Mutating a minibinder against a bacterial phasin domain-containing protein

The target was a bacterial phasin domain-containing protein, possibly a single domain of it: MNIEQHMAAATRIERSLQKCTVQDWEMKIEGAMLAGTHWLNATLHRMGVTQPAADVFHSYLLTVNEYRRLCVAADETVRALSEIEDLRPPFVRGNWQGAQAAADRALALLSAIRVKVTQAG

The starting minibinder was: HRFRGLRVLSRDEIRRSFRRLRRLLRRFLPPPRLRPFDPIFGQFEFLLNTDDDDEDLSFVFFRFIRIIFNQTGFDPNHPEIKELYHAVFQ

Modelled complex:
């Protein structure tokens, strides 16, 4: 998927997330992960770190060396996306207390990713 | 130091958590579903004995835990699973 396709997909997901309510914590966390992944791929392609044929889907599926290489290029974005991914087991699949705060954190991390990626620096 | 809340685990903490994880997988997964993890367990045990950098080992261990938690369908509400998750992710 090319840069423009990733950015368009991330933007569409963020528009849908604006319609979520306090009861939609699962969708907020899942949507933040999906949109954040698109933002990450857009910036990695722009920087020439990855090609459109080789999208990153989940940071936890990368090898140690691949993850470190992406952190050199886009440290804040990779770290923020990894934090969003860590919210899924307890709050999307589980019923741990604090799911609304976790969803708010996921959206805040997504906003930081978008700002970093769209400001070009 | 890679993530907020992510800490560097000592080698002993990693070994204890890895043994606990293997025991939990054996309890929750029948042998055919457990078999695909055997190469991953062997690779991780090799790294535990050969990698000198505790930060590197912690990072590899956290990746391994994330893979399992996202792919095995563990019940995140089970007390032993919660305890393991808190031990590695705070």
């Amino acid at each position: 998927m090319n840069i423009e396709q990733h950015m368009a997909a991330a933007t569409r997901i963020e528009r849908s997330l604006q319609k979520c309510t306090v009861q939609d914590w699962e969708m907020k966390i899942e949507g933040a992960m999906l949109a954040g992944t698109h933002w990450l791929n857009a910036t990695l392609h722009r920087m020439g770190v990855t090609q459109p044929a080789a999208d990153v889907f989940h940071s936890y599926l990368l090898t140690v060396n691949e993850y470190r290489r992406l952190c050199v290029a886009a440290d804040e974005t990779v770290r923020a996306l990894s934090e969003i991914e860590d919210l899924r087991p307890p709050f999307v699949r589980g019923n741990w207390q604090g799911a609304q705060a976790a969803a708010d954190r996921a959206l805040a991390l997504l906003s930081a990713i978008r700002v970093k990626v769209t400001q070009a620096g | 130091h890679r993530f907020r809340g992510l800490r560097v685990l000592s080698r002993d903490e990693i070994r204890r958590s890895f043994r606990r994880l293997r025991r939990l997988l054996r309890r929750f997964l029948p042998p055919p579903r457990l078999r695909p993890f055997d190469p991953i367990f062997g690779q991780f045990e090799f790294l535990l004995n050969t990698d000198d950098d505790d930060e590197d080992l912690s990072f590899v261990f956290f990746r391994f835990i994330r893979i399992i938690f996202n792919q095995t369908g563990f019940d995140p509400n089970h007390p032993e699973i919660k305890e393991l998750y808190h031990a590695v992710f705070q």

All structures and changes in binding described here were predicted by computer, and none was measured experimentally.

The first candidate carried Val60Ile, in the binder's third helix. The starting design had no reliable placement on the target, so Val60 had no assignable contacts. Computed binding stayed about the same. The slightly larger side chain left the placement unresolved, and the starting design remained the running best.

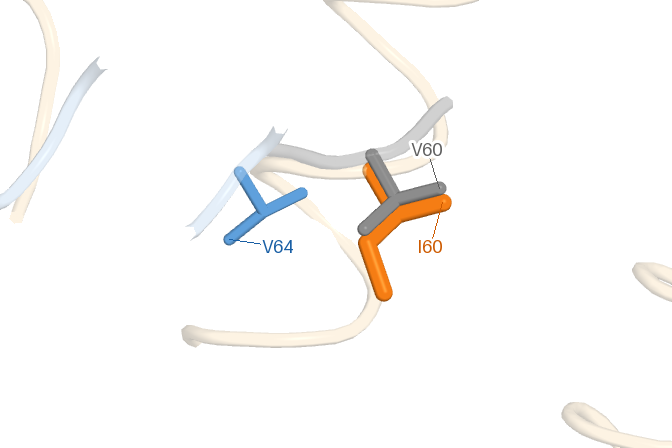
Val60Ile is shown with target Val64, with the old side chain in gray, the new one in orange and the target in blue. Throughout, dashed lines are the polar contacts of just the one model drawn; the text follows the consensus of the predictions, so the two can differ.

Arg2Trp + Phe59Met + Asn70Trp + Pro76Val changed two loop residues and two in the third helix, likewise without known contacts. Predicted binding was essentially unchanged. Even with two added tryptophans, no definite binding mode emerged, and the mutations were dropped.

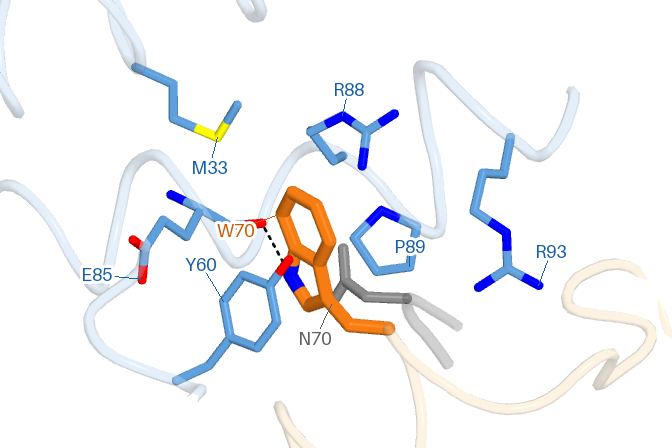
Asn70Trp is shown with target Tyr60, Glu85, Arg88 and Pro89.

Asn70His changed the same third-helix asparagine on its own. It was predicted to improve binding and became the running best. The binder now had a defined position, with His70 lying against target Tyr60, Glu85 and Pro89 and hydrogen bonding to Asp86. A compact, polar ring probably suited this partly aromatic, partly acidic patch. Asparagine lacks a ring, and tryptophan may have been too bulky, although it had not been tested alone.

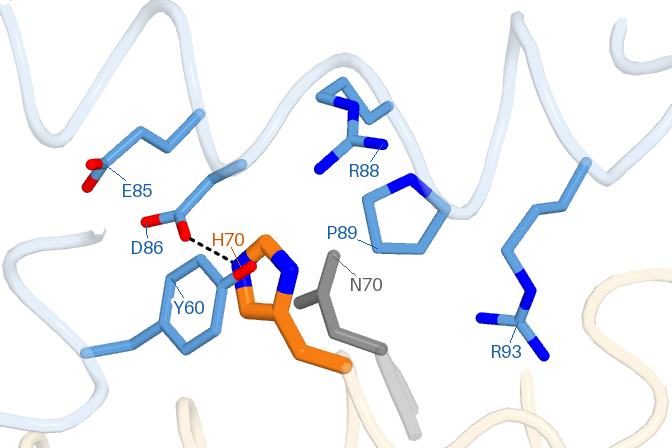
Asn70His is shown with target Tyr60, Glu85, Asp86 and Pro89.

Next came Arg66Ser + Phe69Asp + Phe74Tyr. Arg66, in the third helix, had formed salt bridges with target Glu85 and Asp86 and a hydrogen bond to Ser59, while both phenylalanines made backbone hydrogen bonds to target Arg93. Computed binding went down sharply, and the binder could no longer be placed reliably. Removing a positive charge and adding a negative one near an acidic patch was a plausible cause.

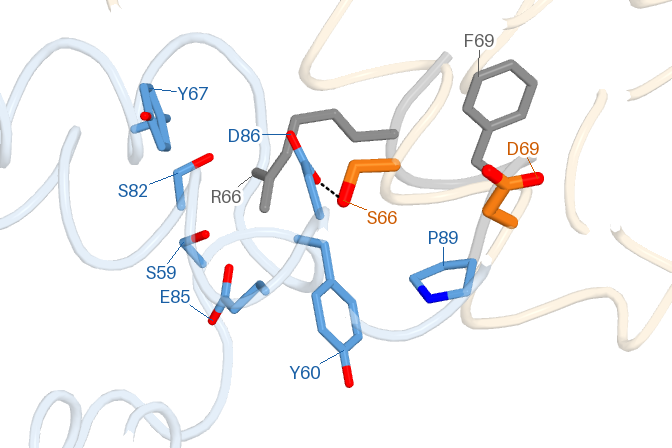
Arg66Ser + Phe69Asp is shown with target Ser59, Tyr60, Glu85, Asp86 and Pro89.

Phe3Asp + Arg66His + Thr72Asp + Pro76Asn altered that arginine and three loop residues. Phe3 had grazed target Arg79, Thr72 had grazed Arg93, and Pro76 had rested on Pro89, Arg93 and Gly94. The candidate was predicted to bind much more weakly and had no clear docking position. Histidine, shorter and mostly neutral, probably could not maintain the salt bridges, though the other mutations may have contributed.

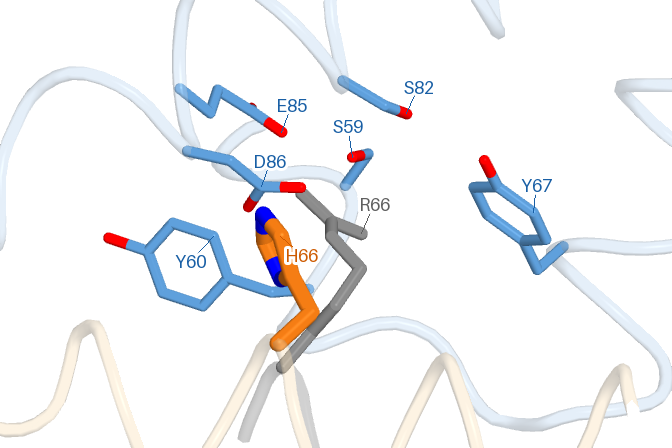
Arg66His is overlaid on the earlier design's pose, with target Tyr60, Glu85 and Asp86.

In Asp56Asn + Phe59Ile + Arg66Gln + Lys82Ile, Arg66 changed along with three other helical residues. Asp56 had formed a salt bridge with target Arg68, Phe59 had touched Val64, Tyr67 and Arg68, and Lys82 had leaned on Trp96. The set was predicted to impair binding severely, leaving no trustworthy contacts. Lost charge pairing and a lost aromatic ring could both have mattered.

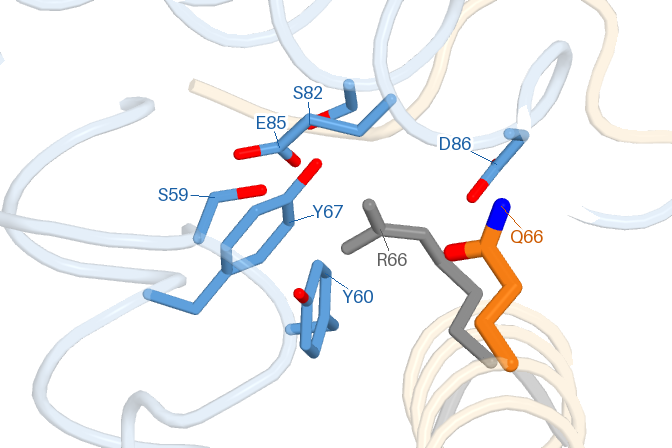
Arg66Gln is overlaid on the earlier design's pose, with target Ser59, Glu85 and Asp86.

Arg4Phe + Thr72Ser + Tyr85Trp involved two loops and the fourth helix. Arg4 had contacted target Arg79, Thr72 had brushed Arg93, and Tyr85 had touched Pro90 and Trp96 while hydrogen bonding to the Asp86 backbone. Computed binding went up, making this the running best. Phe4 settled against target Tyr67, Arg68 and Cys71, Ser72 made a backbone hydrogen bond to Arg93, and Trp85 covered Asp86, Pro89 and Trp96. Trading a contact between like charges for aromatic packing may have helped, but no single mutation could be credited.

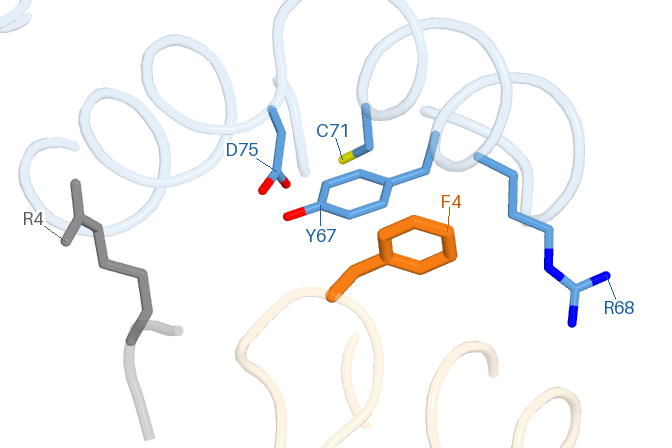
Arg4Phe is shown with target Tyr67, Arg68 and Cys71, with the old binder overlaid on the new pose.

The following candidate was Asp56Val + Phe74Leu + Asn77Asp + Lys82Arg. Asp56 had paired with target Arg68, Phe74 had bonded through its backbone to Arg93, and Lys82 had touched Trp96. Asn77, in a loop, had contacted target Gly94 and hydrogen bonded to Asn95. This design was predicted to bind more tightly, and all four mutations were carried forward. Leu74 and Arg82 preserved the earlier contacts, Asp77 kept the bond to the Asn95 backbone but not to its side chain, and Val56 only skimmed Arg68. These contacts did not explain the gain, though the salt bridge at binder position 56 appeared dispensable.

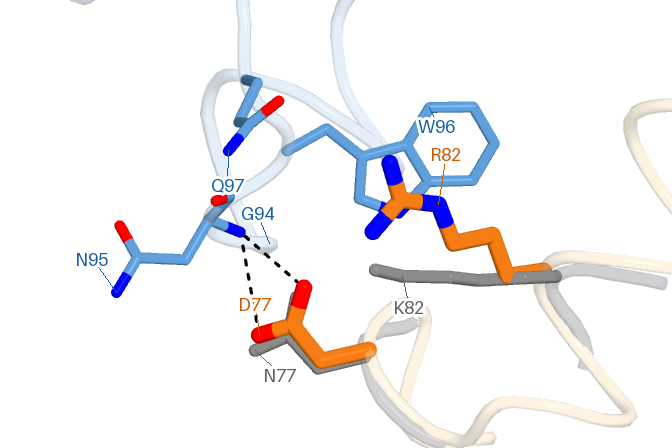
Asn77Asp + Lys82Arg is shown with target Gly94, Asn95, Trp96 and Gln97.

Asp77Glu lengthened the loop side chain that lay against target Gly94 and Asn95. It was predicted to impair binding and was not kept. Glu77 retained those contacts and even added a hydrogen bond to the target's Trp96 backbone. Perhaps holding a longer, more flexible side chain in place cost more than the bond returned.

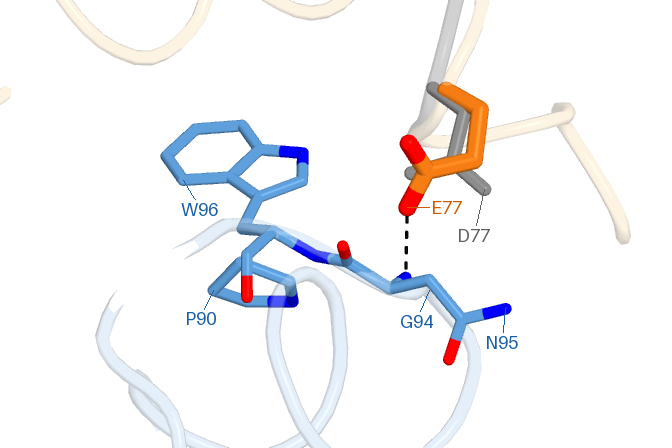
Asp77Glu is shown with target Pro90, Gly94, Asn95 and Trp96.

Phe4Leu + Phe59Met + Arg63Lys replaced two rings that had touched target Tyr67, and a third-helix arginine that had hydrogen bonded to the backbone of target Leu61 and Leu62. Computed binding fell steeply, and the binder's position became uncertain. These seemingly conservative swaps may have removed important shapes: leucine and methionine have no aromatic face, and lysine lacks arginine's broad, planar group of hydrogen bond donors.

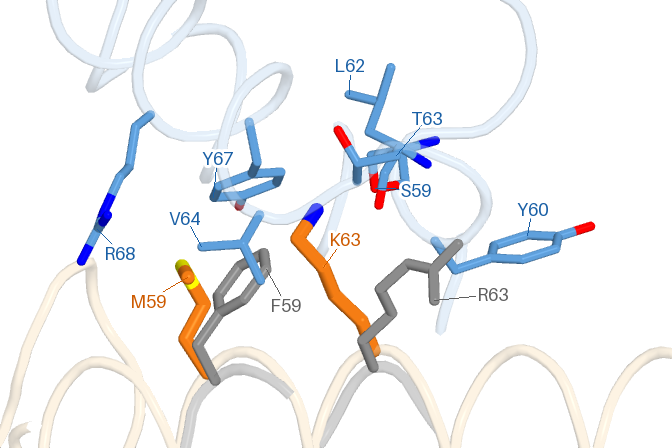
Phe59Met + Arg63Lys is overlaid on the earlier design's pose, with target Leu62, Val64 and Tyr67.

Val56Ser + Phe69Asn + Leu74Phe + Trp85Phe followed. Val56 had been at the edge of target Arg68, Phe69 and Leu74 had made backbone bonds to Arg93, and Trp85 had rested on Asp86 and Trp96. Much weaker binding was predicted, with no dependable arrangement of the complex. Since earlier running bests had tolerated Phe74, suspicion fell more on the other mutations, such as the loss of Phe69 or the smaller ring at 85.

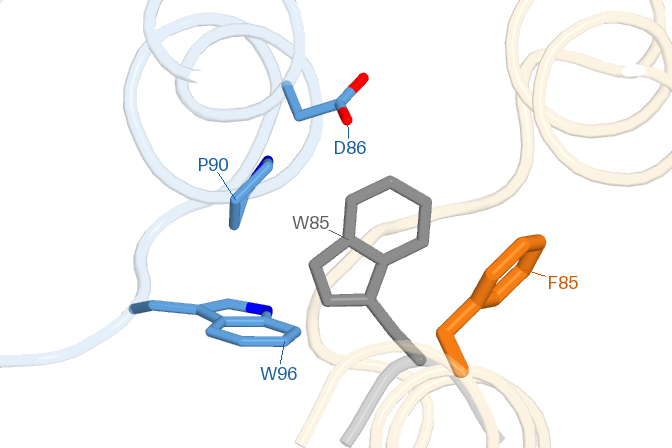
Trp85Phe is overlaid on the earlier design's pose, with target Asp86, Pro90 and Trp96.

Arg63Ala + Phe69Leu + Asp77Ala changed residues that had hydrogen bonded, respectively, to target Leu61 and Leu62, to Arg93, and to Asn95. Computed binding again went far down, and no new contacts could be assigned. Alanine's side chain cannot hydrogen bond, so the loss of polar anchors was a likely reason, though Phe69Leu could have shared the responsibility.

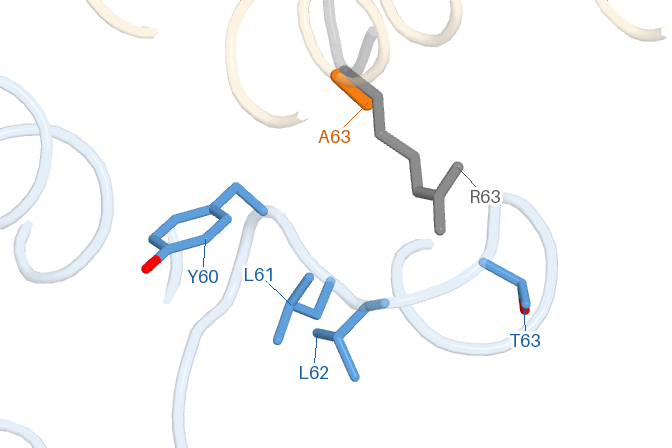
Arg63Ala is overlaid on the earlier design's pose, with target Tyr60, Leu61, Leu62 and Thr63.

Gln71Glu put a charge on a third-helix residue that had sat against target Tyr60. Predicted binding held about level, and the running best stood. Glu71 kept the contact and added a hydrogen bond to the tyrosine, a gain possibly offset by the cost of drawing a carboxylate away from water.

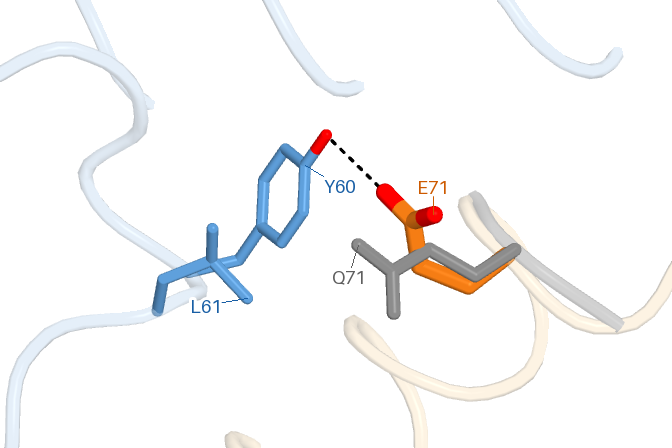
Gln71Glu is shown with target Tyr60 and Leu61.

Phe59Leu + Ile67Arg + Arg82Ile + Trp85Ile spanned the third and fourth helices. Phe59 had touched target Val64 and Tyr67, Ile67 had touched Tyr60, and Arg82 and Trp85 had both met Trp96. The combination was predicted to impair binding greatly, and the binder lost its defined position. Removing two rings and putting a charge into a hydrophobic contact may have disrupted several patches at once.

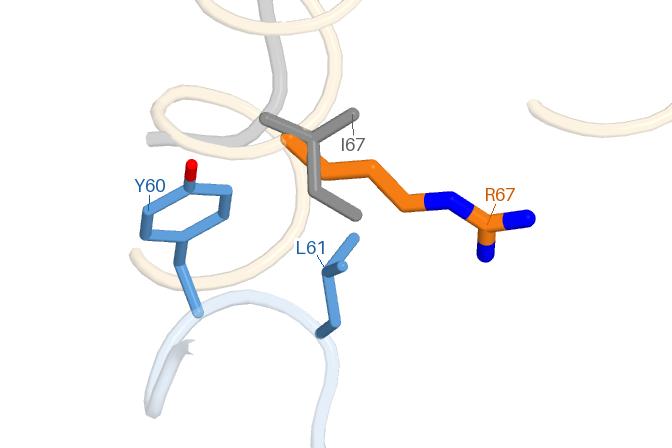
Ile67Arg is overlaid on the earlier design's pose, with target Tyr60 and Leu61.

Another candidate combined Gln71Glu + Pro76Val + Phe89Met. Gln71 had contacted target Tyr60, Pro76 had lain on Pro89, Arg93 and Gly94, and Phe89, in the fourth helix, had no consistent partner. Tighter binding was predicted, and this became the running best. Glu71 hydrogen bonded to target Tyr60, Val76 kept the Arg93 contact and a backbone bond to Trp96, and Met89 just reached Asp86. Elsewhere, binder Phe3, Leu6 and Phe69 gained contacts with target Arg68, Tyr67 and Pro89, respectively, while Arg66 lost its bonds to Ser59 and Glu85. Because Gln71Glu alone had been neutral, the gain probably required one or both of the other mutations, perhaps by letting the binder settle differently.

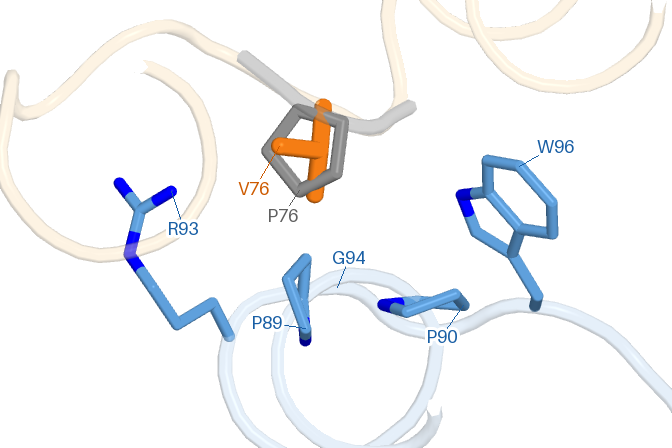
Pro76Val is shown with target Pro89, Arg93, Gly94 and Trp96.

Val56Ala + Leu74Asn + Val76Ile changed a marginal contact with target Arg68 and two loop residues whose backbones had bonded to target Arg93 and Trp96. Computed binding dropped a long way. Ala56 stayed peripheral, Asn74 only brushed Arg93 and Gly94, and Ile76 made no lasting contact. Both backbone bonds disappeared, as did the one from binder Phe69 to Arg93, suggesting that these side chains mattered by positioning the loop's backbone.

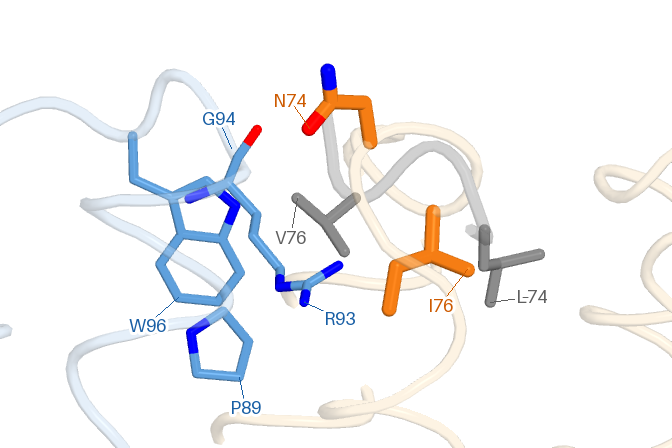
Leu74Asn + Val76Ile is shown with target Pro89, Arg93, Gly94 and Trp96.

Phe59Gln + Glu71Ile + Gly73Tyr + His86Asp was then tested. Phe59 had nestled among target Leu62, Thr63, Val64 and Tyr67, Glu71 had bonded to Tyr60, Gly73 had grazed Arg93, and His86 had touched Trp96. The candidate was predicted to bind more weakly. Gln59 kept only Val64 from that cluster while hydrogen bonding to target Arg68, Ile71 scarcely reached Tyr60, and Tyr73 found no stable partner. The binder's new Asp86 still touched Trp96, but its Leu6 and Ile67 lost their contacts with the target's tyrosines. Reduced hydrophobic packing probably outweighed the new polar bonds.

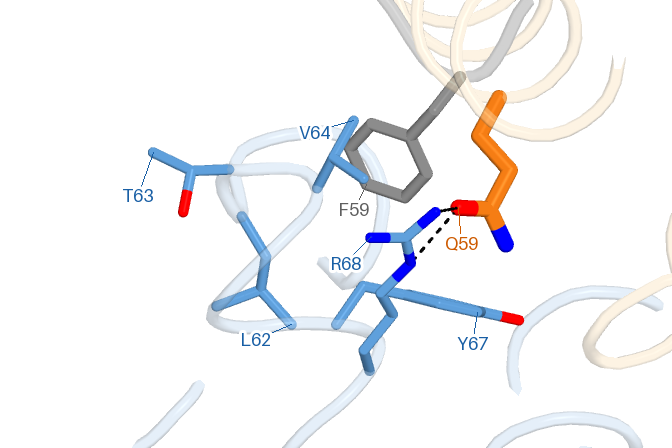
Phe59Gln is shown with target Leu62, Thr63, Val64, Tyr67 and Arg68.

The best design overall therefore carried Arg4Phe + Asp56Val + Asn70His + Gln71Glu + Thr72Ser + Phe74Leu + Pro76Val + Asn77Asp + Lys82Arg + Tyr85Trp + Phe89Met. It was predicted to bind far more tightly than the start, through a confidently modelled interface.

Its sequence was: HRFFGLRVLSRDEIRRSFRRLRRLLRRFLPPPRLRPFDPIFGQFEFLLNTDDDDEVLSFVFFRFIRIIFHESGLDVDHPEIRELWHAVMQ

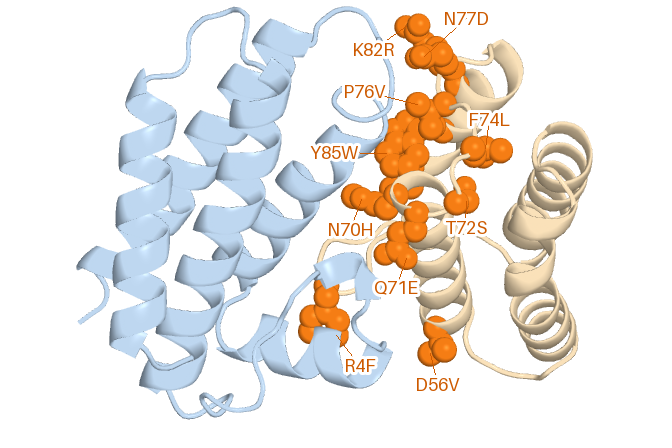
The whole final complex is shown with the target in pale blue, the binder in pale orange and the mutated side chains as orange spheres.

Taken together, the predictions favored histidine at binder position 70, the only mutation that helped when tried alone. In the final model it lay among target Tyr60, Glu85, Arg88 and Pro89. Along the same helix, they favored arginine at 66 to pair with target Asp86, arginine at 63 to bond to the Leu61 and Leu62 backbone, isoleucine at 67 against Tyr60, and phenylalanine at 69 against Pro89. On either side, aromatic residues were preferred: phenylalanines at binder positions 4 and 59 around target Tyr67, and tryptophan at 85 against target Trp96. The binder loop fared best with Leu74, Val76 and the short Asp77, hydrogen bonding along the target from Arg93 to Trp96.

The predictions disfavored replacing those arginines, shrinking or removing those rings, lengthening Asp77, and pulling the loop's backbone away from the target. Most of that evidence came from grouped mutations, so the need for each individual residue remained an inference. An extra hydrogen bond was not enough by itself to improve predicted binding.